# Nanobody mutations at a helical face of a Desulfoluna acyl carrier protein

The surface covered by this nanobody is a largely helical face of an acyl carrier protein from Desulfoluna, where hydrophobic and acidic side chains lie close together. All structures and outcomes below reflect a computed view of the interface, and none is a laboratory measurement.

Target sequence: MTVLGKIQATLADILDVDAENIGTETYLFRDLDVESIDLLELAVSLSSEFNIDVNDDEVFLKTLRVYLSEPGDHITDTRAYLMEKYPYLTASRVDEILADQEGGPVLKVKDIADYVTWRSDAA

Starting nanobody: QVQLQESGGGLVEAGGSLRLSCLGSGLDLDRYVGGWFRQAPGKEREFVASILWSRDRTNYADSVKGRFTISRDNAKNTVYLQMSSLKPEDTAVYYCAGKQIGQPYVWGQGTQVTVSS

Modelled complex:
Amino acid sequence: MTVLGKIQATLADILDVDAENIGTETYLFRDLDVESIDLLELAVSLSSEFNIDVNDDEVFLKTLRVYLSEPGDHITDTRAYLMEKYPYLTASRVDEILADQEGGPVLKVKDIADYVTWRSDAA
Amino acid sequence: QVQLQESGGGLVEAGGSLRLSCLGSGLDLDRYVGGWFRQAPGKEREFVASILWSRDRTNYADSVKGRFTISRDNAKNTVYLQMSSLKPEDTAVYYCAGKQIGQPYVWGQGTQVTVSS
């Protein structure tokens, strides 16, 4: 069972939907309409299934939207900052996120899988 | 501020039963997962069971499925762990834990469970 497959099954169970409808490019918020309580259940399930300490702020990109929307002179290179802040994201994924923000929350299933893989290796 | 207090630990014979309680204060129950972890001497702390309060949704470690039951009591702000068919390998300090969205885990002080053969 792949990391992605386990995450798909977990999401399907939490949301009571068919796992067949959950792909790598599926948005958690835009496509699956997840709520904060679903994310809490997901974080706990990932922690137990993969035996890792899941950090909500890291995995769900919660501070990303707050950071990018705040006024101020925080960063001269937003791309570099996000790659440092979220080391499990590829450069390509960061570019995609920066181009995609006006569509709403950007979190995808593949980001969860990449986080779990990264956290498991770093543990 | 969230605070958790365990009770109900003790010494019990193999095959016996024990009920642990976790009293919580300062909880936002609509957005709360309560749980139990345990740590045996010389081992890492491991997950035992969890319950999503608002949906009464439970999860269990494979090692305890069918023997342990987690539940909650809204009137008492309490999470329970009913342990049955206890084995010597269940001997550990049991910790109540709580998780709210965007917050770190909150831990109780632990209660010793000892299962004699």
């Amino acid at each position: 069972m792949t990391v992605l497959g386990k995450i798909q099954a977990t999401l399907a169970d939490i949301l009571d939907v068919d796992a067949e409808n959950i792909g790598t490019e599926t948005y958690l918020f835009r496509d699956l309409d997840v709520e904060s309580i679903d994310l809490l259940e997901l974080a706990v399930s990932l922690s137990s299934e993969f035996n890792i300490d899941v950090n909500d702020d890291e995995v769900f990109l919660k501070t990303l939207r707050v950071y990018l929307s705040e006024p101020g002179d925080h960063i001269t290179d937003t791309r570099a900052y996000l790659m440092e802040k979220y080391p499990y994201l590829t450069a390509s994924r960061v570019d995609e996120i920066l181009a995609d923000q006006e569509g709403g929350p950007v979190l995808k299933v593949k980001d969860i899988a990449d986080y779990v893989t990264w956290r498991s290796d770093a543990a | 501020q969230v605070q958790l207090q365990e009770s109900g630990g003790g010494l019990v014979e193999a095959g016996g039963s024990l009920r642990l309680s976790c009293l919580g204060s300062g909880l936002d129950l609509d957005r709360y997962v309560g749980g139990w972890f345990r740590q045996a001497p010389g081992k890492e702390r491991e997950f035992v069971a969890s319950i999503l309060w608002s949906r009464d949704r439970t999860n269990y470690a494979d090692s305890v499925k069918g023997r342990f039951t987690i539940s909650r009591d809204n009137a008492k702000n309490t999470v329970y762990l009913q342990m049955s068919s206890l084995k010597p390998e269940d001997t550990a300090v049991y910790y109540c834990a709580g998780k709210q969205i965007g917050q770190p885990y909150v831990w109780g002080q632990g209660t010793q469970v000892t299962v004699s053969s």

Numbering is sequential along each chain and follows no antibody scheme. Each candidate is built on, and compared with, the best design so far.

## R to A at position 57

The first mutation shortens R57 in the binder's CDR2 and removes its charge. The starting design cannot be placed reliably on the target, so this arginine has no assignable partners. The predicted consequence is that binding worsens. The placement of the A57 candidate is also uncertain, leaving no contacts to explain the decline, and the starting design is kept.

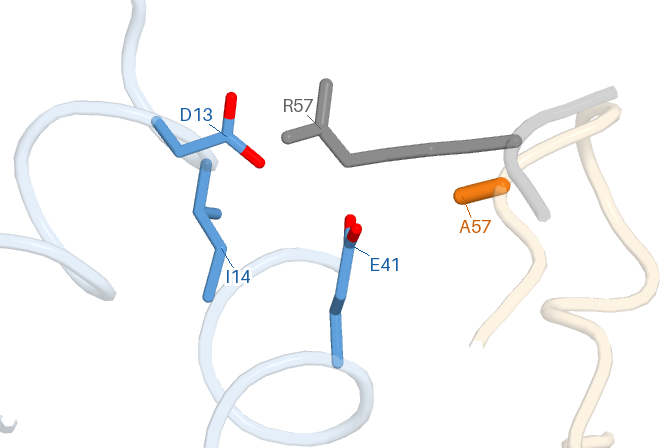
R to A at position 57 near target D13, I14 and E41, with the old side chain gray, the new one orange and target residues blue. The close-ups each come from a single predicted structure, whose polar contacts are dashed; the description keeps to bonds found in a majority of the models.

## L to F at position 52, R to K at 55 and R to P at 57

These three mutations fall in CDR2, where the original residues have no dependable contacts. Together they reduce predicted affinity for the target. The binding mode remains unresolved, so the loss cannot be traced to any one of them, and none is retained.

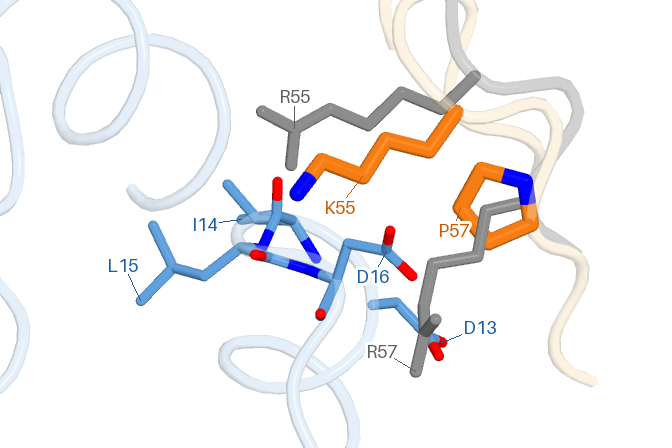
R to K at position 55 and R to P at 57 near target D13, I14, L15 and D16, with the old binder overlaid on the new pose.

## R to S at position 31, V to I at 33 and I to L at 101

Binder R31 and V33 lie in CDR1 and I101 in CDR3, all still without defined partners. This variant gains predicted affinity and becomes the best design so far.

A definite binding mode now emerges. Binder I33 rests against target L40, E41 and V44, while L101 nestles among target S36, L39, L40, D56 and F60. Binder S31 only grazes target I37 and L40. The aliphatic side chains plausibly suit the hydrophobic patch around target L40, although the three contributions cannot be separated.

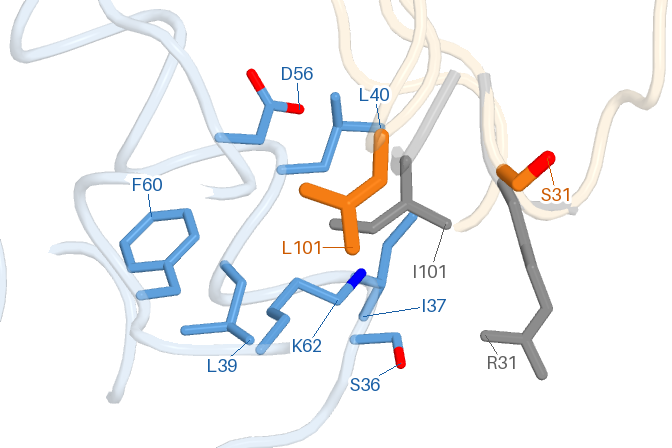
I to L at position 101 and R to S at 31, with target S36, I37, L39, L40, D56, F60 and K62.

## S to N at position 31

Binder S31, in marginal contact with target I37 and L40, is exchanged for a larger polar residue. The variant's modelled engagement with the target likely intensifies, and N31 is carried forward. The asparagine brushes the same residues as the serine, so the contacts do not account for the gain.

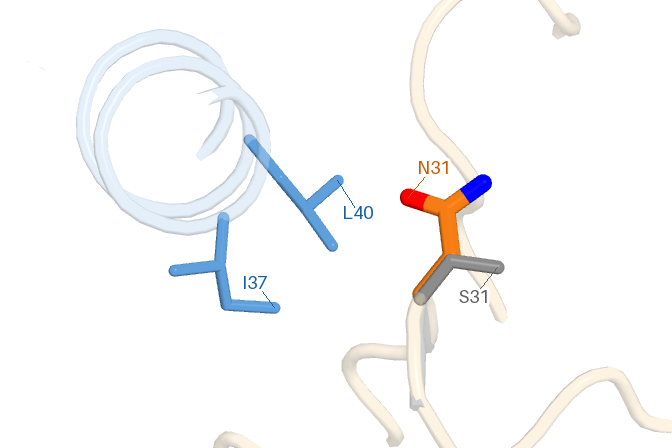
S to N at position 31, beside target I37 and L40.

## Y to F at position 105

This mutation removes the hydroxyl from Y105 in CDR3, which lightly touches target V44 and S47. Binding is predicted to hold. F105 sits more fully against those residues without a clear benefit, suggesting that the hydroxyl matters little and that closer packing here adds little. The best design so far keeps Y105.

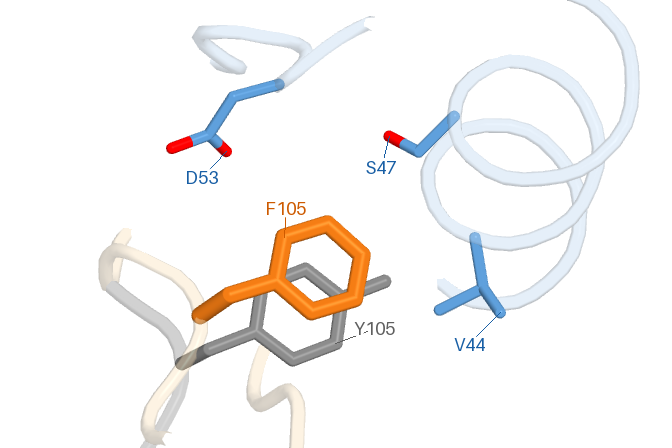
Y to F at position 105, with target V44, S47 and D53.

## L to G at position 101 and G to Y at 102

In CDR3, L101 lies among target S36, L39, L40, D56 and F60, and the backbone of G102 forms a hydrogen bond to target D56. The paired substitution sharply reduces predicted affinity and is discarded. The binder no longer has a reliable placement. Removing the leucine's hydrophobic packing is a plausible cause, but this candidate cannot separate that from the effect of the tyrosine.

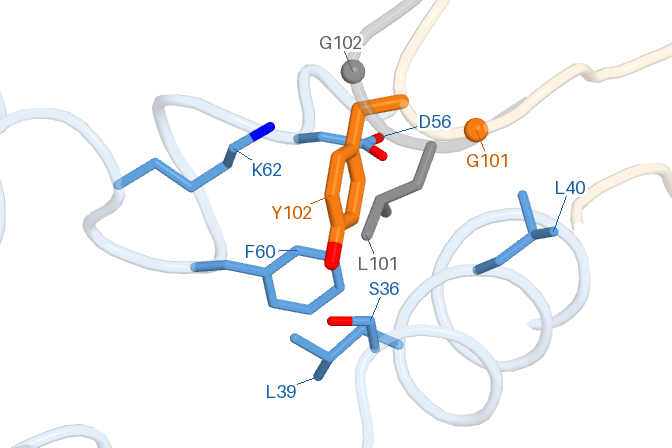
L to G at position 101 and G to Y at 102, with target S36, L39, L40, D56, F60 and K62.

## S to Y at position 54 and L to H at 101

Binder S54 in CDR2 skims target I37, while L101 occupies the site lined by target L39, L40 and F60. The variant loses much of its predicted affinity and is set aside. Its position on the target becomes uncertain. A polar, flat imidazole may be a poor match for the leucine's site, though the added bulk at position 54 could also contribute.

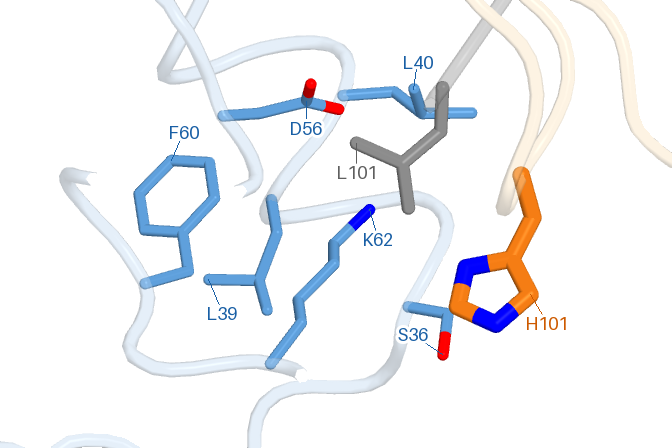
L to H at position 101, with target S36, L39, L40, D56, F60 and K62.

## N to G at position 31

This mutation removes the side chain of binder N31, which makes only glancing contact with target I37 and L40. Modelled engagement likely fades, and by a large margin, so N31 stays.

G31 retains the same faint contacts. Elsewhere, binder R55 loses its salt bridge to target E35, and binder N59 gains a hydrogen bond to target S45. The local contacts do not explain so large a loss; glycine may loosen CDR1 and shift the binder.

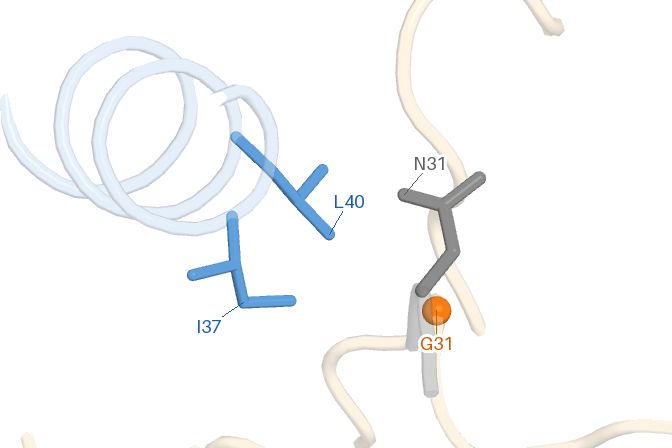
N to G at position 31, beside target I37 and L40.

## L to P at position 29, N to V at 31 and Q to L at 103

In CDR1, L29 has no persistent target contact and N31 brushes target I37 and L40. In CDR3, Q103 grazes target D56. With all three mutations, predicted binding worsens, and the candidate is dropped.

P29 likewise has no steady partner, V31 and L103 repeat the light contacts of their predecessors, and binder R57 now leans on target D13. These contacts identify no cause, although an altered CDR1 conformation is possible.

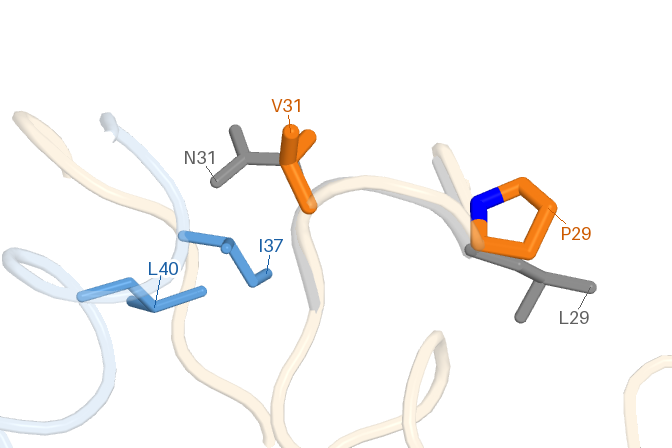
N to V at position 31 and L to P at 29, with target I37 and L40.

## N to L at position 59 and K to R at 99

Binder N59, beside CDR2, has no steady partner. K99 in CDR3 lies across target L40 and V44 and forms a salt bridge with target D56. The double substitution is neutral with respect to predicted affinity, and the best design so far is unchanged.

R99 preserves the salt bridge and the contact with L40, but not that with V44. Binder L59 skims target V44, S45 and S48, while binder I33 loses its packing against target E41. Arginine appears able to perform the lysine's main role, although small gains and losses may cancel.

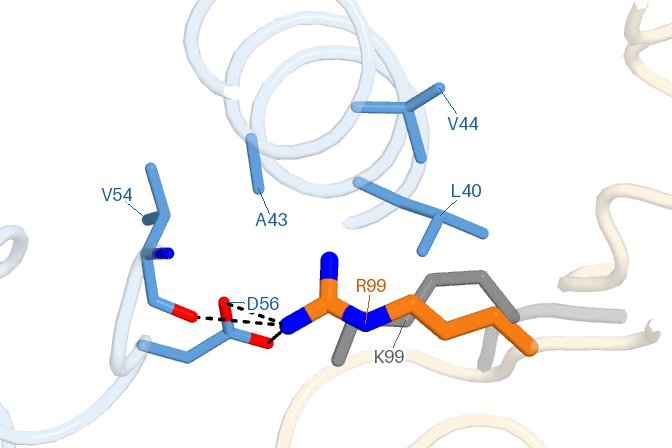
K to R at position 99, with target L40, A43, V44, V54 and D56.

## K to H at position 99

Here the only mutation is at binder K99, whose hydrocarbon stem covers target L40 and V44 and whose amine pairs with target D56. The variant suffers a large loss of predicted affinity and is not retained. No dependable binding mode remains. Histidine is shorter and mostly uncharged at neutral pH, so it probably cannot span the hydrophobic patch and pair with the aspartate as lysine and arginine do.

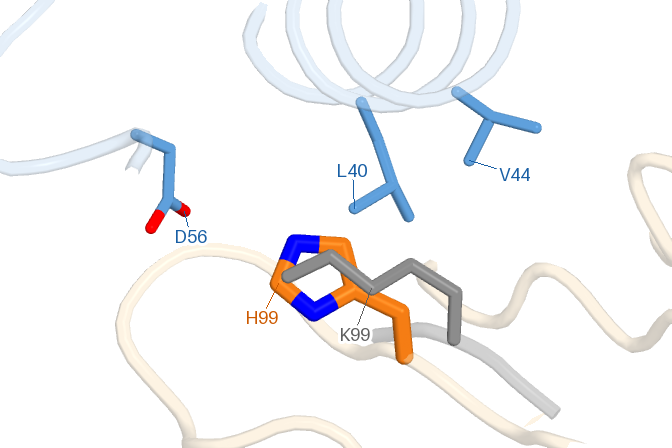
K to H at position 99, with target L40, V44 and D56.

## Y to D at position 32, S to D at 54 and L to Y at 101

Binder Y32 in CDR1 lightly touches target L40, S54 lightly touches target I37, and L101 sits against target L39, L40 and F60, among others. The variant's computed engagement likely fades steeply, and it is discarded. Its placement is unresolved. The added carboxylates may be repelled by the acidic target, and tyrosine may be too large for the leucine's site, but neither effect is isolated.

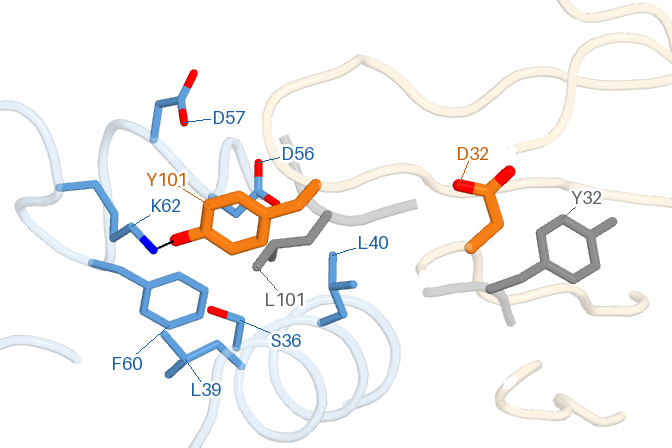
L to Y at position 101 and Y to D at 32, with target S36, L39, L40, D56, D57, F60 and K62.

## D to R at position 30, L to S at 52 and K to L at 99

Binder D30 in CDR1 grazes target I37, and L52 in CDR2 rests against that same residue. Binder K99 contacts target L40 and V44 and pairs with D56. Predicted binding worsens greatly, and the mutations are dropped.

The model no longer settles on a placement. Leucine at 99 cannot form a salt bridge, which would fit the histidine result, while serine at 52 offers little hydrophobic cover for target I37. Any of the three mutations may contribute.

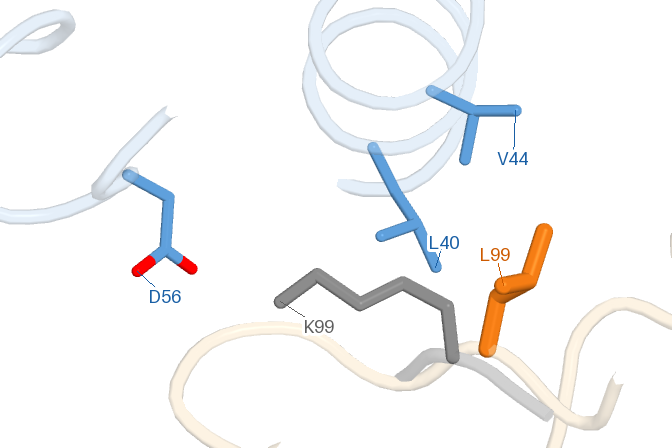
K to L at position 99, with target L40, V44 and D56.

## R to K at position 55

Binder R55 in CDR2 forms salt bridges with target E35 and D38. The substitution leaves predicted affinity about the same, and R55 is kept. K55 pairs with D38 but not E35, suggesting that the E35 bridge is dispensable in this setting.

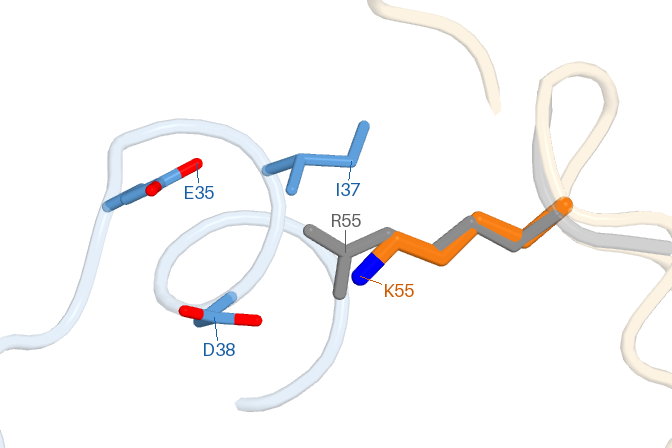
R to K at position 55, with target E35, I37 and D38.

## L to G at position 101 and Y to W at 105

Both mutations lie in CDR3, where L101 fills the site around target L39, L40 and F60, and Y105 skims target V44 and S47. The variant loses predicted affinity by a wide margin and is set aside. Again the binder cannot be placed with confidence. Every candidate that replaces L101 shares this result, pointing to the leucine as an anchor, although each also carries another mutation.

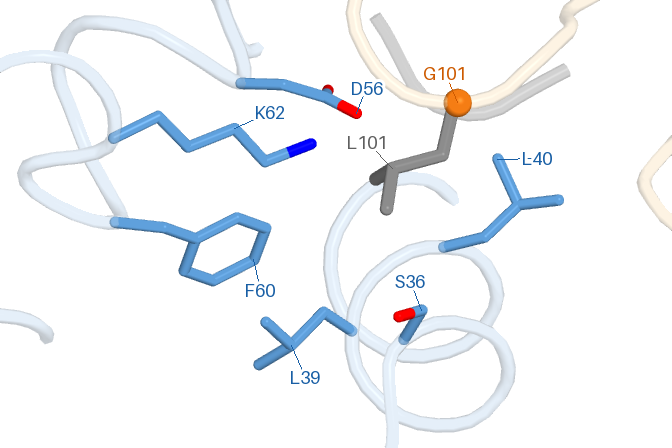
L to G at position 101, with target S36, L39, L40, D56, F60 and K62.

## L to V at position 52 and G to S at 102

Binder L52 lies against target I37, and G102 bonds through its backbone to target D56. Modelled engagement likely intensifies, making this candidate the best design so far.

V52 keeps the contact with I37 and also meets target E41. S102 preserves the backbone bond and adds hydrogen bonds to target D57 and K62. The gain may come from a closer CDR2 fit, from the serine reaching polar groups that glycine cannot, or from both.

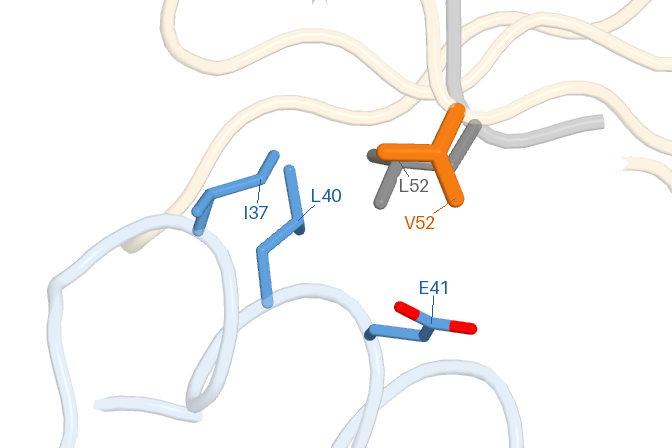
L to V at position 52, with target I37, L40 and E41.

## N to T at position 31

In the updated design, binder N31 lightly touches target S36, I37 and L40. With threonine in its place, predicted binding worsens, so N31 remains. T31 makes the same slight contacts, which again leave the outcome unexplained. Asparagine may support the shape of CDR1 better than serine, glycine or threonine.

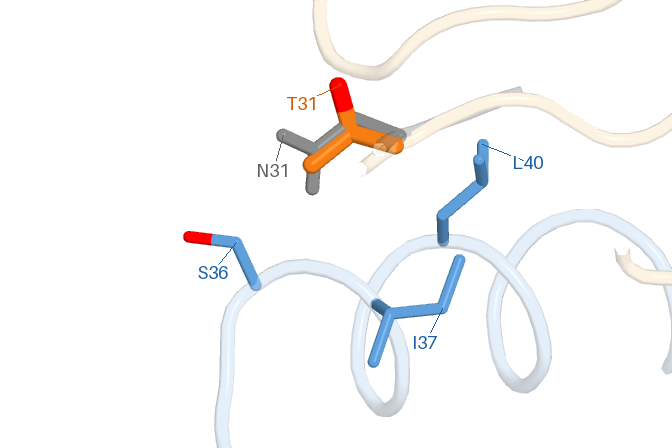
N to T at position 31, with target S36, I37 and L40.

## S to Y at position 102

Binder S102 forms hydrogen bonds with target D57 and K62, and its backbone bonds to target D56. The substitution enhances predicted affinity and is carried forward.

Y102 keeps the backbone bond and trades the other hydrogen bonds for packing against target D56, D57, F60 and K62. Elsewhere, binder R55 loses its bridge to target E35. The broad aromatic contact probably outweighs these losses. The earlier decline with Y102 therefore more likely reflects the accompanying removal of L101.

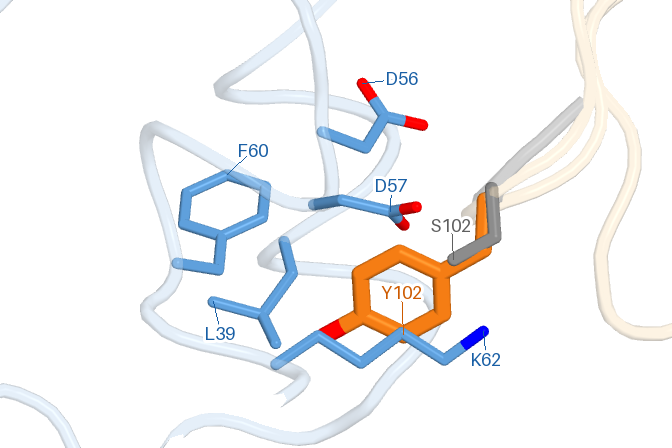
S to Y at position 102, with target L39, D56, D57, F60 and K62.

## The combined mutations

The best design overall carries R to N at position 31, V to I at 33, L to V at 52, I to L at 101 and G to Y at 102. Its predicted binding is far better than that of the starting design, and its interface is modelled with confidence.

Final nanobody: QVQLQESGGGLVEAGGSLRLSCLGSGLDLDNYIGGWFRQAPGKEREFVASIVWSRDRTNYADSVKGRFTISRDNAKNTVYLQMSSLKPEDTAVYYCAGKQLYQPYVWGQGTQVTVSS

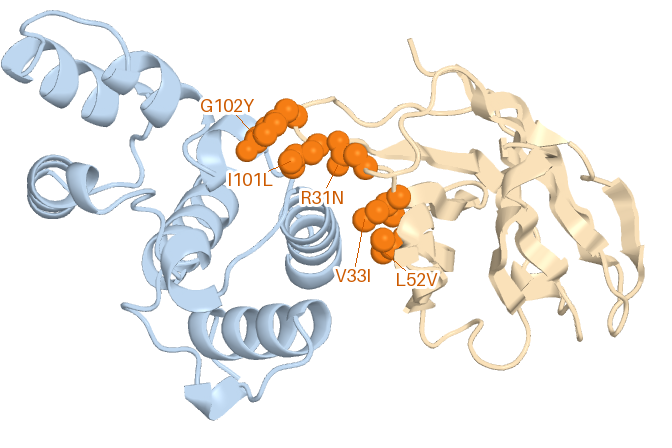
The final complex, with the target pale blue, the binder pale orange and side chains that differ from the start as orange spheres.

## What the predictions favor for this target

The predictions favor aliphatic side chains over the target's hydrophobic patch. Binder L101 sits against target L39, L40 and F60, I33 against target L40, E41 and V44, and V52 against target I37 and E41. Beside the leucine, tyrosine is preferred at 102, where it covers target D57, F60 and K62 while its backbone bonds to D56.

Around this patch, long basic side chains meet the target's acids. Binder K99 crosses target L40 and V44 to pair with D56, R55 rests on target I37 and pairs with D38 and E41, and R57 pairs with target D13 and E41. Lysine and arginine both appear acceptable at 55 and 99, as do tyrosine and phenylalanine at 105. Asparagine is favored at 31, despite its faint contacts.

The clearest mutations to avoid are histidine at 99 and glycine or threonine at 31. Alanine at 57 is also disfavored, though it is tested only in the uncertainly placed starting design. On the weaker evidence of combined mutations, the predictions also argue against replacing L101, putting leucine at 99 or serine at 52, and adding acidic residues that face this already acidic surface.